User: What surface of the target does the binder cover? The target is the flagellar protein FliT from an unclassified Rheinheimera, and the design is a helical minibinder.

Target: MLADQQQLQQQICQFEALLAAEQYDEACKACVEIQQHLMLFQRQGNTADVADDIRALKSFFDVKIEELKKKLHQIQITVASLDQFRSNKVSEAYQKNIF

Starting binder: GPEEYEELGEEIVEEVEEFIEELTEDEDISDEEFAELVEEAVDEAIEIMAETLEEIEDPEEREFASIVFLNVKALLIILRIRAIDFNLRRRARR

This is the structural model for those sequences.
């Protein structure tokens, strides 16, 4: 059980490092491995022994999800800015040609 | 049991990944339309998990499902970022 808790911590550190490196394919795989570890805890029936670890994991994902949403928001702003820039260039050319 | 929630999460991710792959091959949609369609698919997936979570009566089972679904939610958001970033980089090279 203690070795399993240490392995989960290593998986969480790996997941965070992969996200920071923007290695999203590997980060997805690490995320799945964390889920497989949670299934092992449930099958062992020792949920009371890992309650603090489970609570910490919920807090970690809550924080990480908010960080990912912020990154996603920045990307969406970039997409919208590029579309607006392209539209403004077409509109400027059209106005000059008409008038 | 608890394997049902893991299986539901895997099915949701697989369906979203397949949808994203189909969208990536569509050359007629704009970058903004691509991002919006991916957002809609992920939001629908998150709603399915939230509805499933609220239907669980046993508090211990619900707590376990909530962690599984948080993991899937993180994965889905990562998939959105990857898809939009890849699409933008590919189009910038044209």
């Amino acid at each position: 059980m203690l070795a399993d808790q240490q392995q989960l911590q290593q998986q969480i550190c790996q997941f965070e490092a992969l996200l920071a490196a923007e290695q999203y394919d590997e980060a997805c795989k690490a995320c799945v491995e964390i889920q497989q570890h949670l299934m092992l805890f449930q099958r062992q029936g020792n949920t009371a022994d890992v309650a603090d670890d489970i609570r910490a994991l919920k807090s970690f994902f809550d924080v990480k999800i908010e960080e990912l949403k912020k990154k996603l928001h920045q990307i969406q702003i970039t997409v919208a800015s590029l579309d607006q820039f392209r539209s403004n260039k077409v509109s400027e050319a059209y106005q000059k040609n008409i008038f | 049991g608890p394997e049902e929630y893991e299986e539901l999460g895997e099915e949701i991710v697989e369906e979203v990944e397949e949808f994203i792959e189909e969208l990536t091959e569509d050359e007629d949609i704009s970058d903004e339309e691509f991002a919006e369609l991916v957002e809609e698919a992920v939001d629908e997936a998150i709603e399915i998990m939230a509805e499933t979570l609220e239907e669980i009566e046993d508090p211990e089972e619900r707590e376990f499902a909530s962690i599984v679904f948080l993991n899937v939610k993180a994965l889905l958001i990562i998939l959105r970022i990857r898809a939009i970033d890849f699409n933008l980089r590919r189009r910038a090279r044209r």

Expert: It covers a long, largely hydrophobic stretch of FliT's helices. The binder's third helix runs from target Leu38 and Met39, past Phe61 and Tyr24, to Ile75 and Val79, with charged target residues along the edges. All the structures and outcomes here are computed predictions of the interface, not measurements.

User: Is the combination E6D, F64R, L75Q and R82P bad news for binding?

Expert: Yes, predicted binding is far worse, with no reliable pose. Binder Phe64 originally lies against target Leu38, Met39 and Gln42, and binder Leu75 against Cys28 and Cys31. Polar replacements probably suit these patches poorly, and proline can disrupt a helix, but no single mutation can be blamed. The starting binder remains the working design.

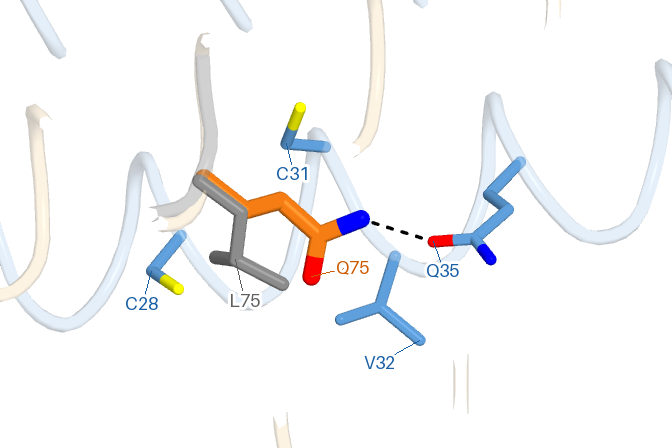
L75Q beside target Cys28, Cys31, Val32 and Gln35, with the old side chain gray, the new one orange and target residues blue. Each close-up shows one of several predicted models, with close polar atoms joined by dashes; a bond that most other predictions lack is treated as absent in the text.

User: Does R91Q do anything to binding at all?

Expert: Yes, it greatly weakens predicted binding, and the mutant has no dependable placement. Binder Arg91 has no steady contact with FliT to lose, so the contacts don't explain this.

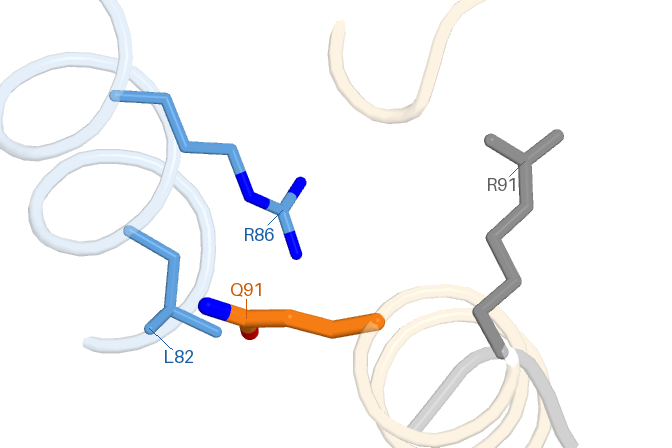
R91Q laid onto the earlier pose, near target Leu82 and Arg86.

User: How would binding shift if the binder took on P2V and I67L?

Expert: It would probably strengthen, and this mutant becomes the working design. Binder Val2 meets target Gln42 just as proline does. Binder Leu67 keeps isoleucine's contacts with target Leu38, Ile54 and Lys58 and adds Leu57 and Phe61. Leucine's shape may fill this hydrophobic pocket better, though the two mutations share the result.

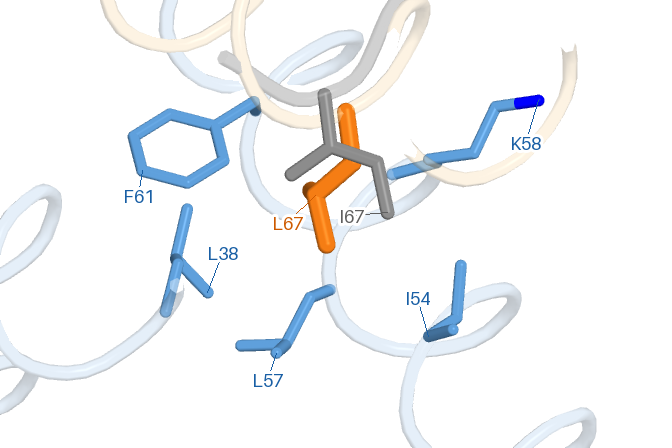
I67L among target Leu38, Ile54, Leu57, Lys58 and Phe61.

User: Does I84V hurt binding?

Expert: Yes, predicted binding suffers badly, and no credible pose emerges. Binder Ile84 rests on target Ile75. Valine is one carbon smaller and may fill that spot less well, though this hardly accounts for so large a drop.

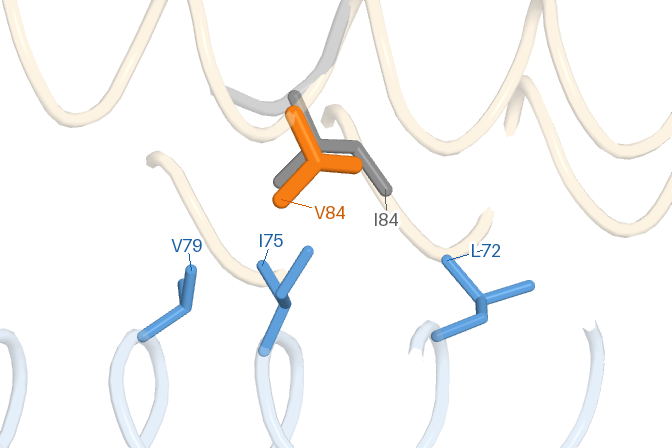
I84V near target Leu72, Ile75 and Val79.

User: Is binding lost with L67V?

Expert: It declines in the prediction. Binder Val67 still touches target Leu38, Ile54, Leu57 and Lys58, but no longer Phe61. Isoleucine also misses that ring, which suggests that leucine's reach to it matters. Leu67 stays.

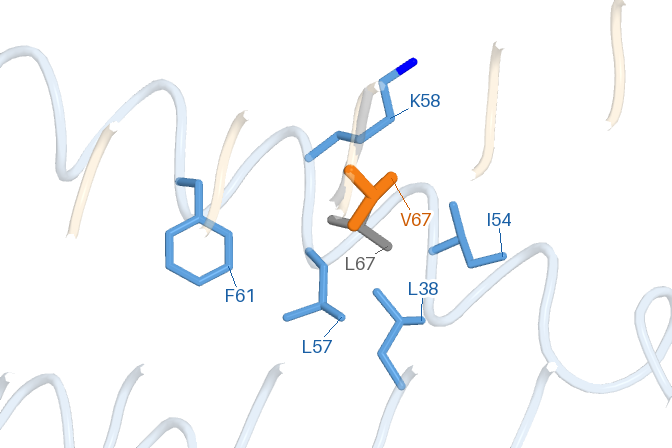
L67V with target Leu38, Ile54, Leu57, Lys58 and Phe61.

User: Should I expect V68L to leave binding intact, or change it?

Expert: Expect a change for the better. Binder Val68 only grazes target Gln35, whereas the longer leucine settles against Leu38 and Met39, probably burying more hydrophobic surface. Binder Ser66 also gains a hydrogen bond to target Lys58, while binder Glu6 lets go of target Gln35. V68L joins the working design.

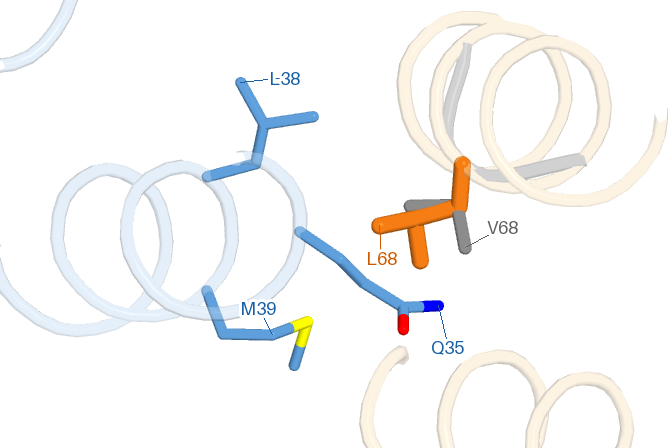
V68L beside target Gln35, Leu38 and Met39.

User: Are L67H, N71L, I84D and R91M together bad news?

Expert: Yes, predicted binding is worse, and the binder sits differently. Binder residue 67 leaves its pocket for target Tyr24. Binder residue 71 gives up its hydrogen bond to the backbone of target Cys31 and lands among target Tyr24, Leu68, Lys71 and Leu72. Binder Asp84 hydrogen-bonds to target Gln35, far from Ile75. Swapping polar and hydrophobic side chains plausibly spoils the original match, so none is kept.

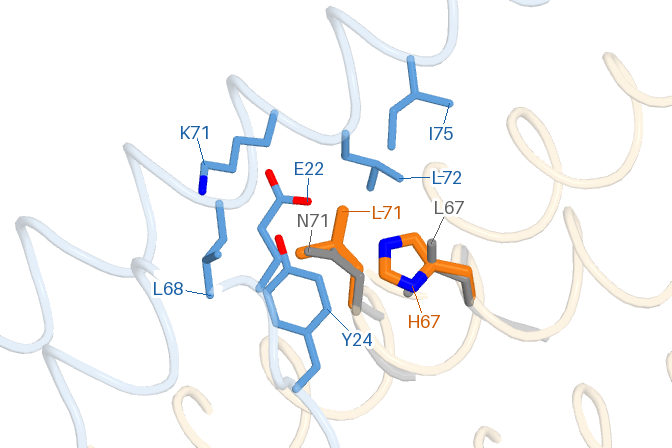
N71L and L67H, with the old binder laid onto the new pose, near target Tyr24, Leu68, Lys71 and Leu72.

User: Do V2S, L68A, L79A and R82L affect binding?

Expert: Yes, they sharply weaken predicted binding, leaving no trustworthy pose. The alanines trim binder Leu68, which covers target Leu38 and Met39, and binder Leu79, which covers Cys28. Binder Arg82's salt bridge to target Asp25 goes too. Lost hydrophobic bulk is a plausible cause, but the effects can't be separated.

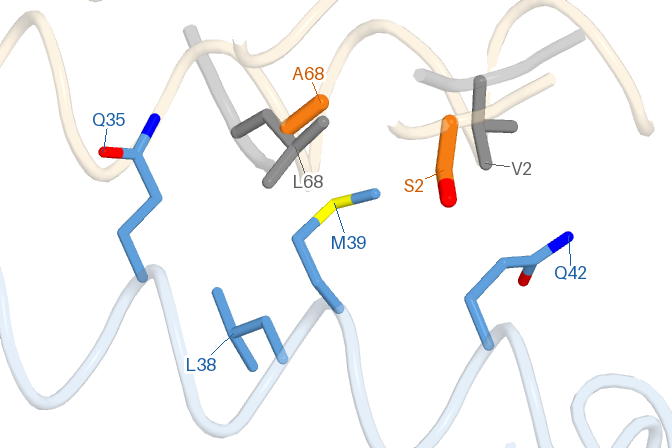
V2S and L68A laid onto the earlier pose, near target Gln35, Leu38, Met39 and Gln42.

User: How would binding shift with E6D, E39N, F64W and A74V?

Expert: It would probably not shift. Binder Trp64 trades target Leu38 and Met39 for Phe41, Val50, Ile54 and a hydrogen bond to Thr47. Binder Val74 reaches beyond target Phe61 to Phe15, Cys31 and Ile65, and binder Asp6 hydrogen-bonds to target Gln35. However, binder Glu63 and Ser66 lose contacts with target Lys58. Gains and losses may cancel, and the working design stands.

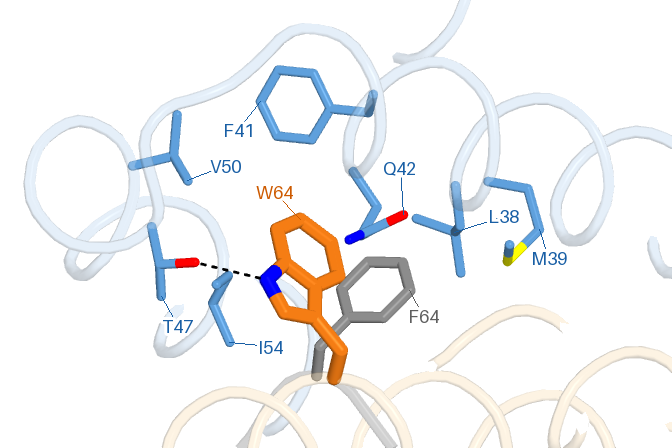
F64W among target Leu38, Met39, Phe41, Gln42, Thr47, Val50 and Ile54.

User: Is E32Q bad news for binding?

Expert: No, the prediction is neutral, and it isn't adopted. Glutamine removes a negative charge from the binder's second helix near target Asp83 and keeps the backbone hydrogen bond to it. That repulsion apparently costs little, perhaps because water screens it.

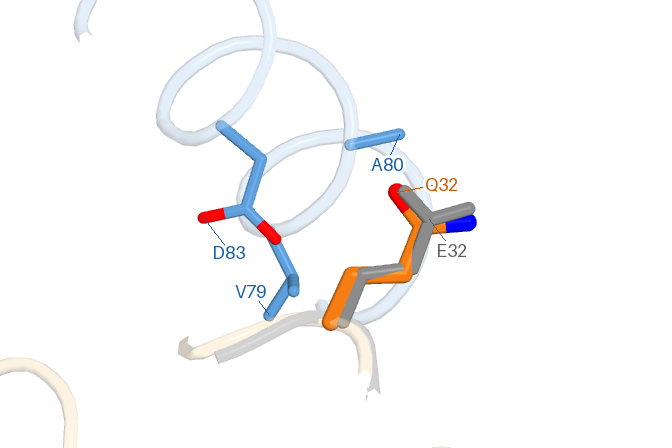
E32Q near target Val79, Ala80 and Asp83.

User: Is binding lost with F64L and L88I?

Expert: Yes, modelled binding declines, and the pair is dropped. Binder Leu64 keeps target Gln42 but exchanges Leu38 and Met39 for Phe41, while binder Ile88 touches target Val79 and Leu82 just as leucine does. Binder Glu3 also loses its salt bridge to target Arg43. Which change matters is unclear.

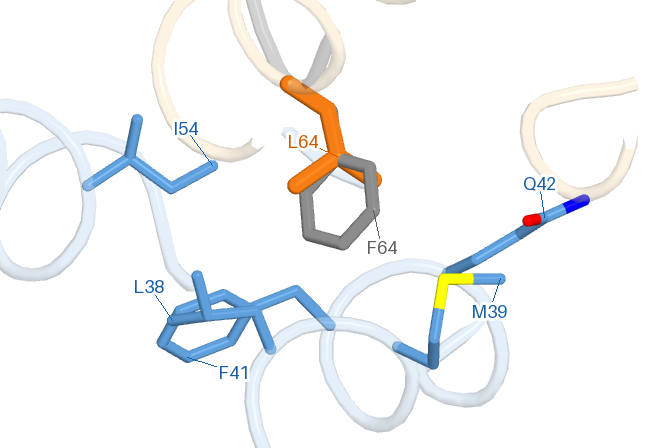
F64L with target Leu38, Met39, Phe41, Gln42 and Ile54.

User: Should I expect V72I to change binding?

Expert: Expect it to stay intact. Either side chain at binder position 72 only brushes target Gln35, so the extra carbon probably has little to bury. Val72 stays.

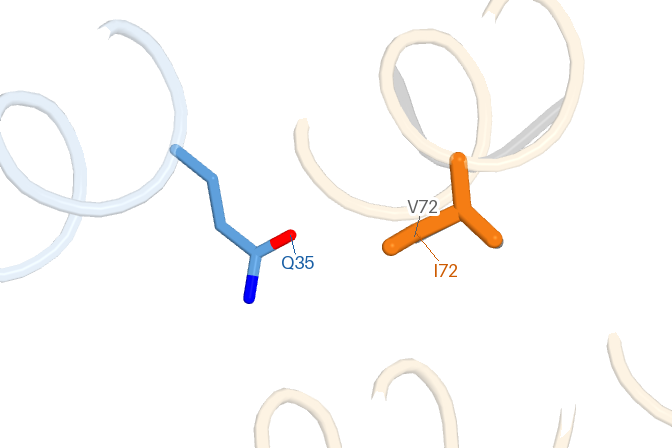
V72I beside target Gln35.

User: Do E6N, L68I, N71S and K73F spell trouble?

Expert: Yes, predicted binding is far worse, and the pose moves. Binder residues 6 and 68 lose their hold on target Met39, and the shorter Ser71 lacks the hydrogen bond to the backbone of target Cys31. Binder residue 73, now aromatic, leaves target Ile65 for Cys28, Cys31 and Val32. Together they seem to unseat the third helix.

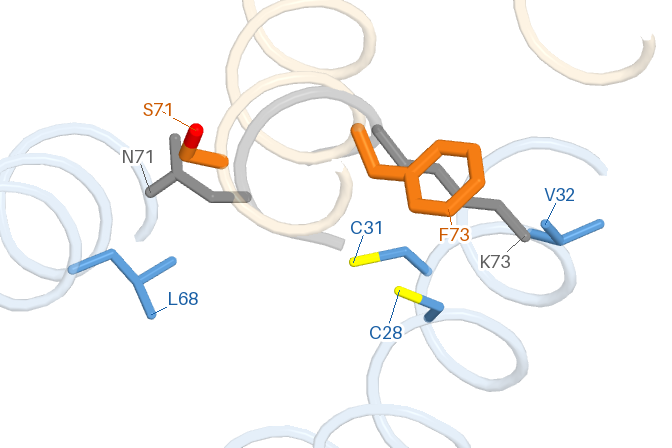
K73F and N71S, with the old binder laid onto the new pose, near target Cys28, Cys31, Val32 and Leu68.

User: Does S30T do anything?

Expert: Not really, it's predicted to be neutral and isn't kept. This binder loop residue only skims target Asp83, with or without threonine's extra methyl group.

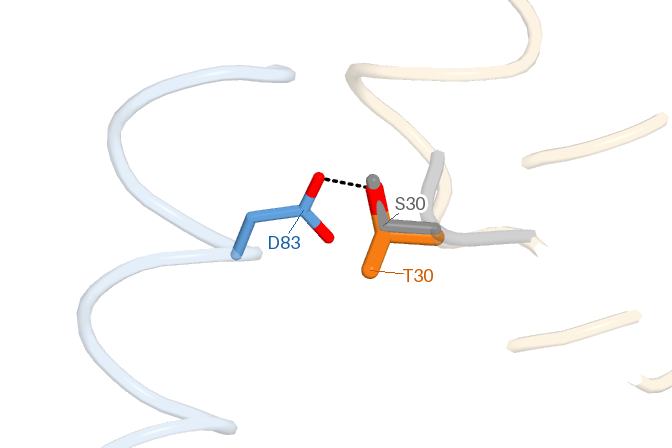
S30T near target Asp83.

User: How would binding shift with I56V?

Expert: It would probably stay put. Neither side chain at this binder loop position has lasting contact with FliT. Binder Glu63 loses some packing against target Lys58, at no evident cost. The working design is unchanged.

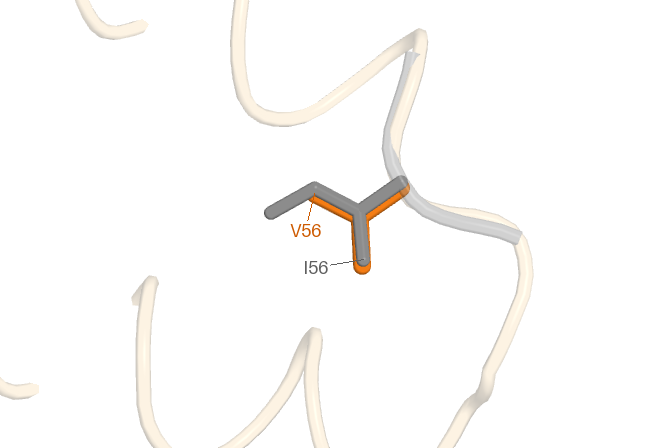
I56V, with no target residue close enough to be drawn.

User: Are L75M, R80E, R82I and L88I bad news?

Expert: No, good news: predicted binding rises, and all four enter the working design. Binder Met75 keeps target Cys31 and swaps Cys28 for Val32. Binder Ile82 still lies against target Tyr24 and Asp25, without arginine's salt bridge. Binder Glu80 stays on target Leu72, and binder Ile88 on Val79 and Leu82. New hydrogen bonds join binder Glu10 to target Gln35 and binder Glu39 to target Gln76. The binder may be seated more snugly, but no one mutation earns the credit.

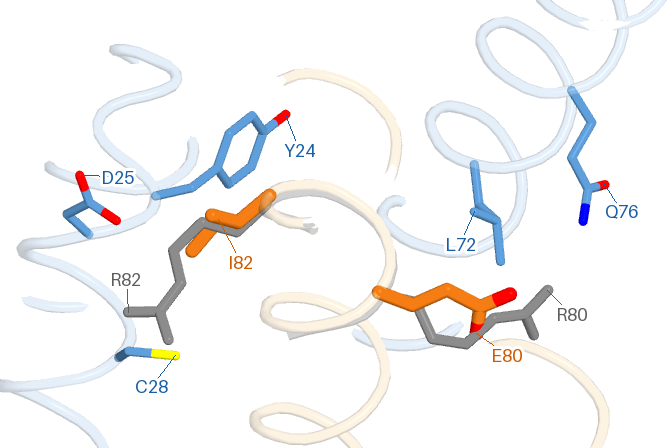
R82I and R80E near target Tyr24, Asp25, Cys28, Leu72 and Gln76.

User: Is binding lost with F64L alone, now that Ile88 is in place?

Expert: No, it's preserved in the prediction. Binder Leu64 again exchanges target Leu38 and Met39 for Phe41. Binder Glu60 gains a hydrogen bond to target Asn46, while binder Glu10 loses its own to Gln35. Given the earlier decline, leucine's effect seems to depend on the rest of the binder. Phe64 stays.

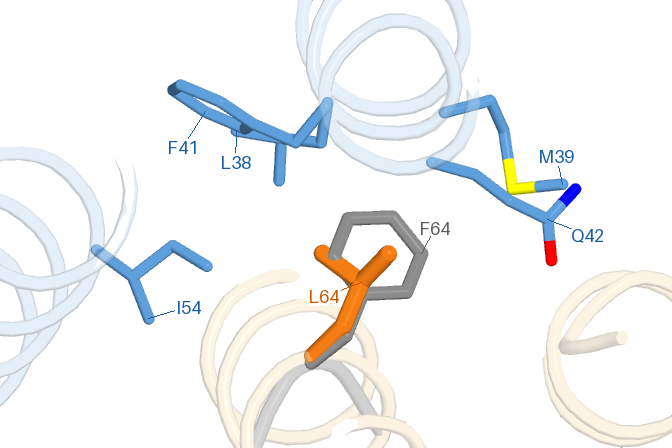
F64L near target Leu38, Met39, Phe41, Gln42 and Ile54.

User: Should I expect E63K to leave binding intact?

Expert: No, expect a large change for the worse, with no convincing pose. Binder Glu63 lies against target Ile54 and forms a salt bridge with Lys58. Reversing its charge probably turns that attraction into repulsion, so the glutamate is retained.

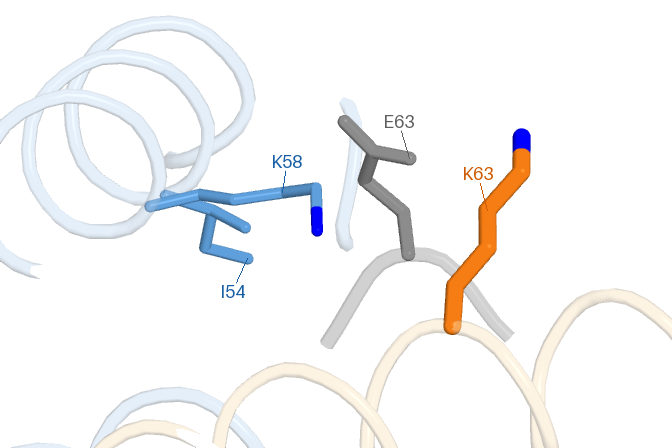
E63K beside target Ile54 and Lys58.

User: Is E32Q bad news in this working design?

Expert: No, predicted binding is neither better nor worse. Binder Gln32 keeps the backbone hydrogen bond to target Asp83 and moves from Val79 to Ala80, while binder Ser30 gains a hydrogen bond to Asp83. Removing the charge again brings no clear benefit, so Glu32 stays.

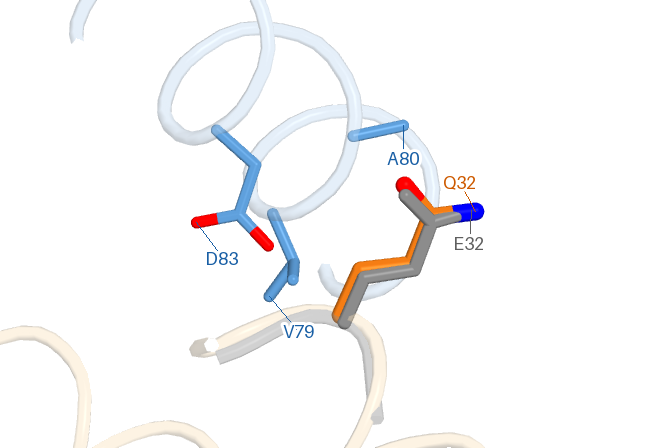
E32Q with target Val79, Ala80 and Asp83.

User: Which design comes out best?

Expert: The one carrying P2V, I67L, V68L, L75M, R80E, R82I and L88I. It is predicted to bind far better than the start, with a confidently modelled interface.

Final binder: GVEEYEELGEEIVEEVEEFIEELTEDEDISDEEFAELVEEAVDEAIEIMAETLEEIEDPEEREFASLLFLNVKAMLIILEIIAIDFNIRRRARR

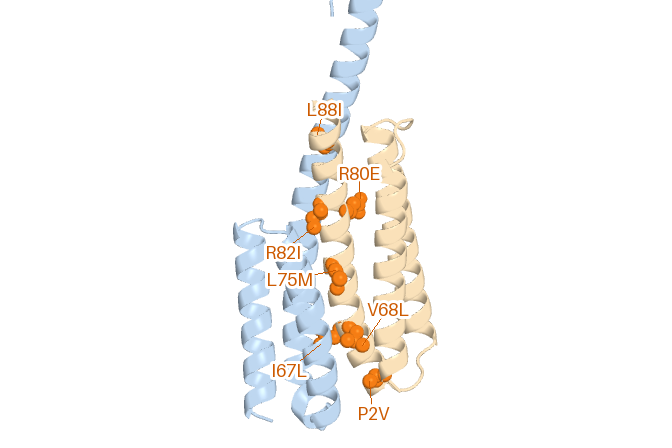
The whole final complex, with the target pale blue, the binder pale orange and side chains that differ from the start as orange spheres.

User: So what does FliT want from a binder?

Expert: The predictions favor a long helix with a well-fitted hydrophobic face. They prefer leucine to valine at binder position 67, reaching target Phe61, and at 68, covering target Leu38 and Met39. Binder position 64 accommodates several large hydrophobic side chains, depending on context, and 84 prefers isoleucine to valine against target Ile75. Binder Ile78 and Ile81 pack around target Tyr24, though neither is varied here.

Among polar contacts, the predictions favor glutamate at binder position 63, opposite target Lys58. Binder Asn71's hydrogen bond to the backbone of target Cys31 looks worth keeping, although it is only ever removed alongside other changes. The salt bridge to target Asp25 appears dispensable, and small changes at binder positions 30, 32, 56 and 72 offer little.

They argue against shrinking the well-packed hydrophobic side chains, putting a positive charge opposite target Lys58, or replacing binder Arg91 with glutamine, for reasons the contacts leave open. Less directly, they also discourage proline within the helix and polar substitutions on its hydrophobic face.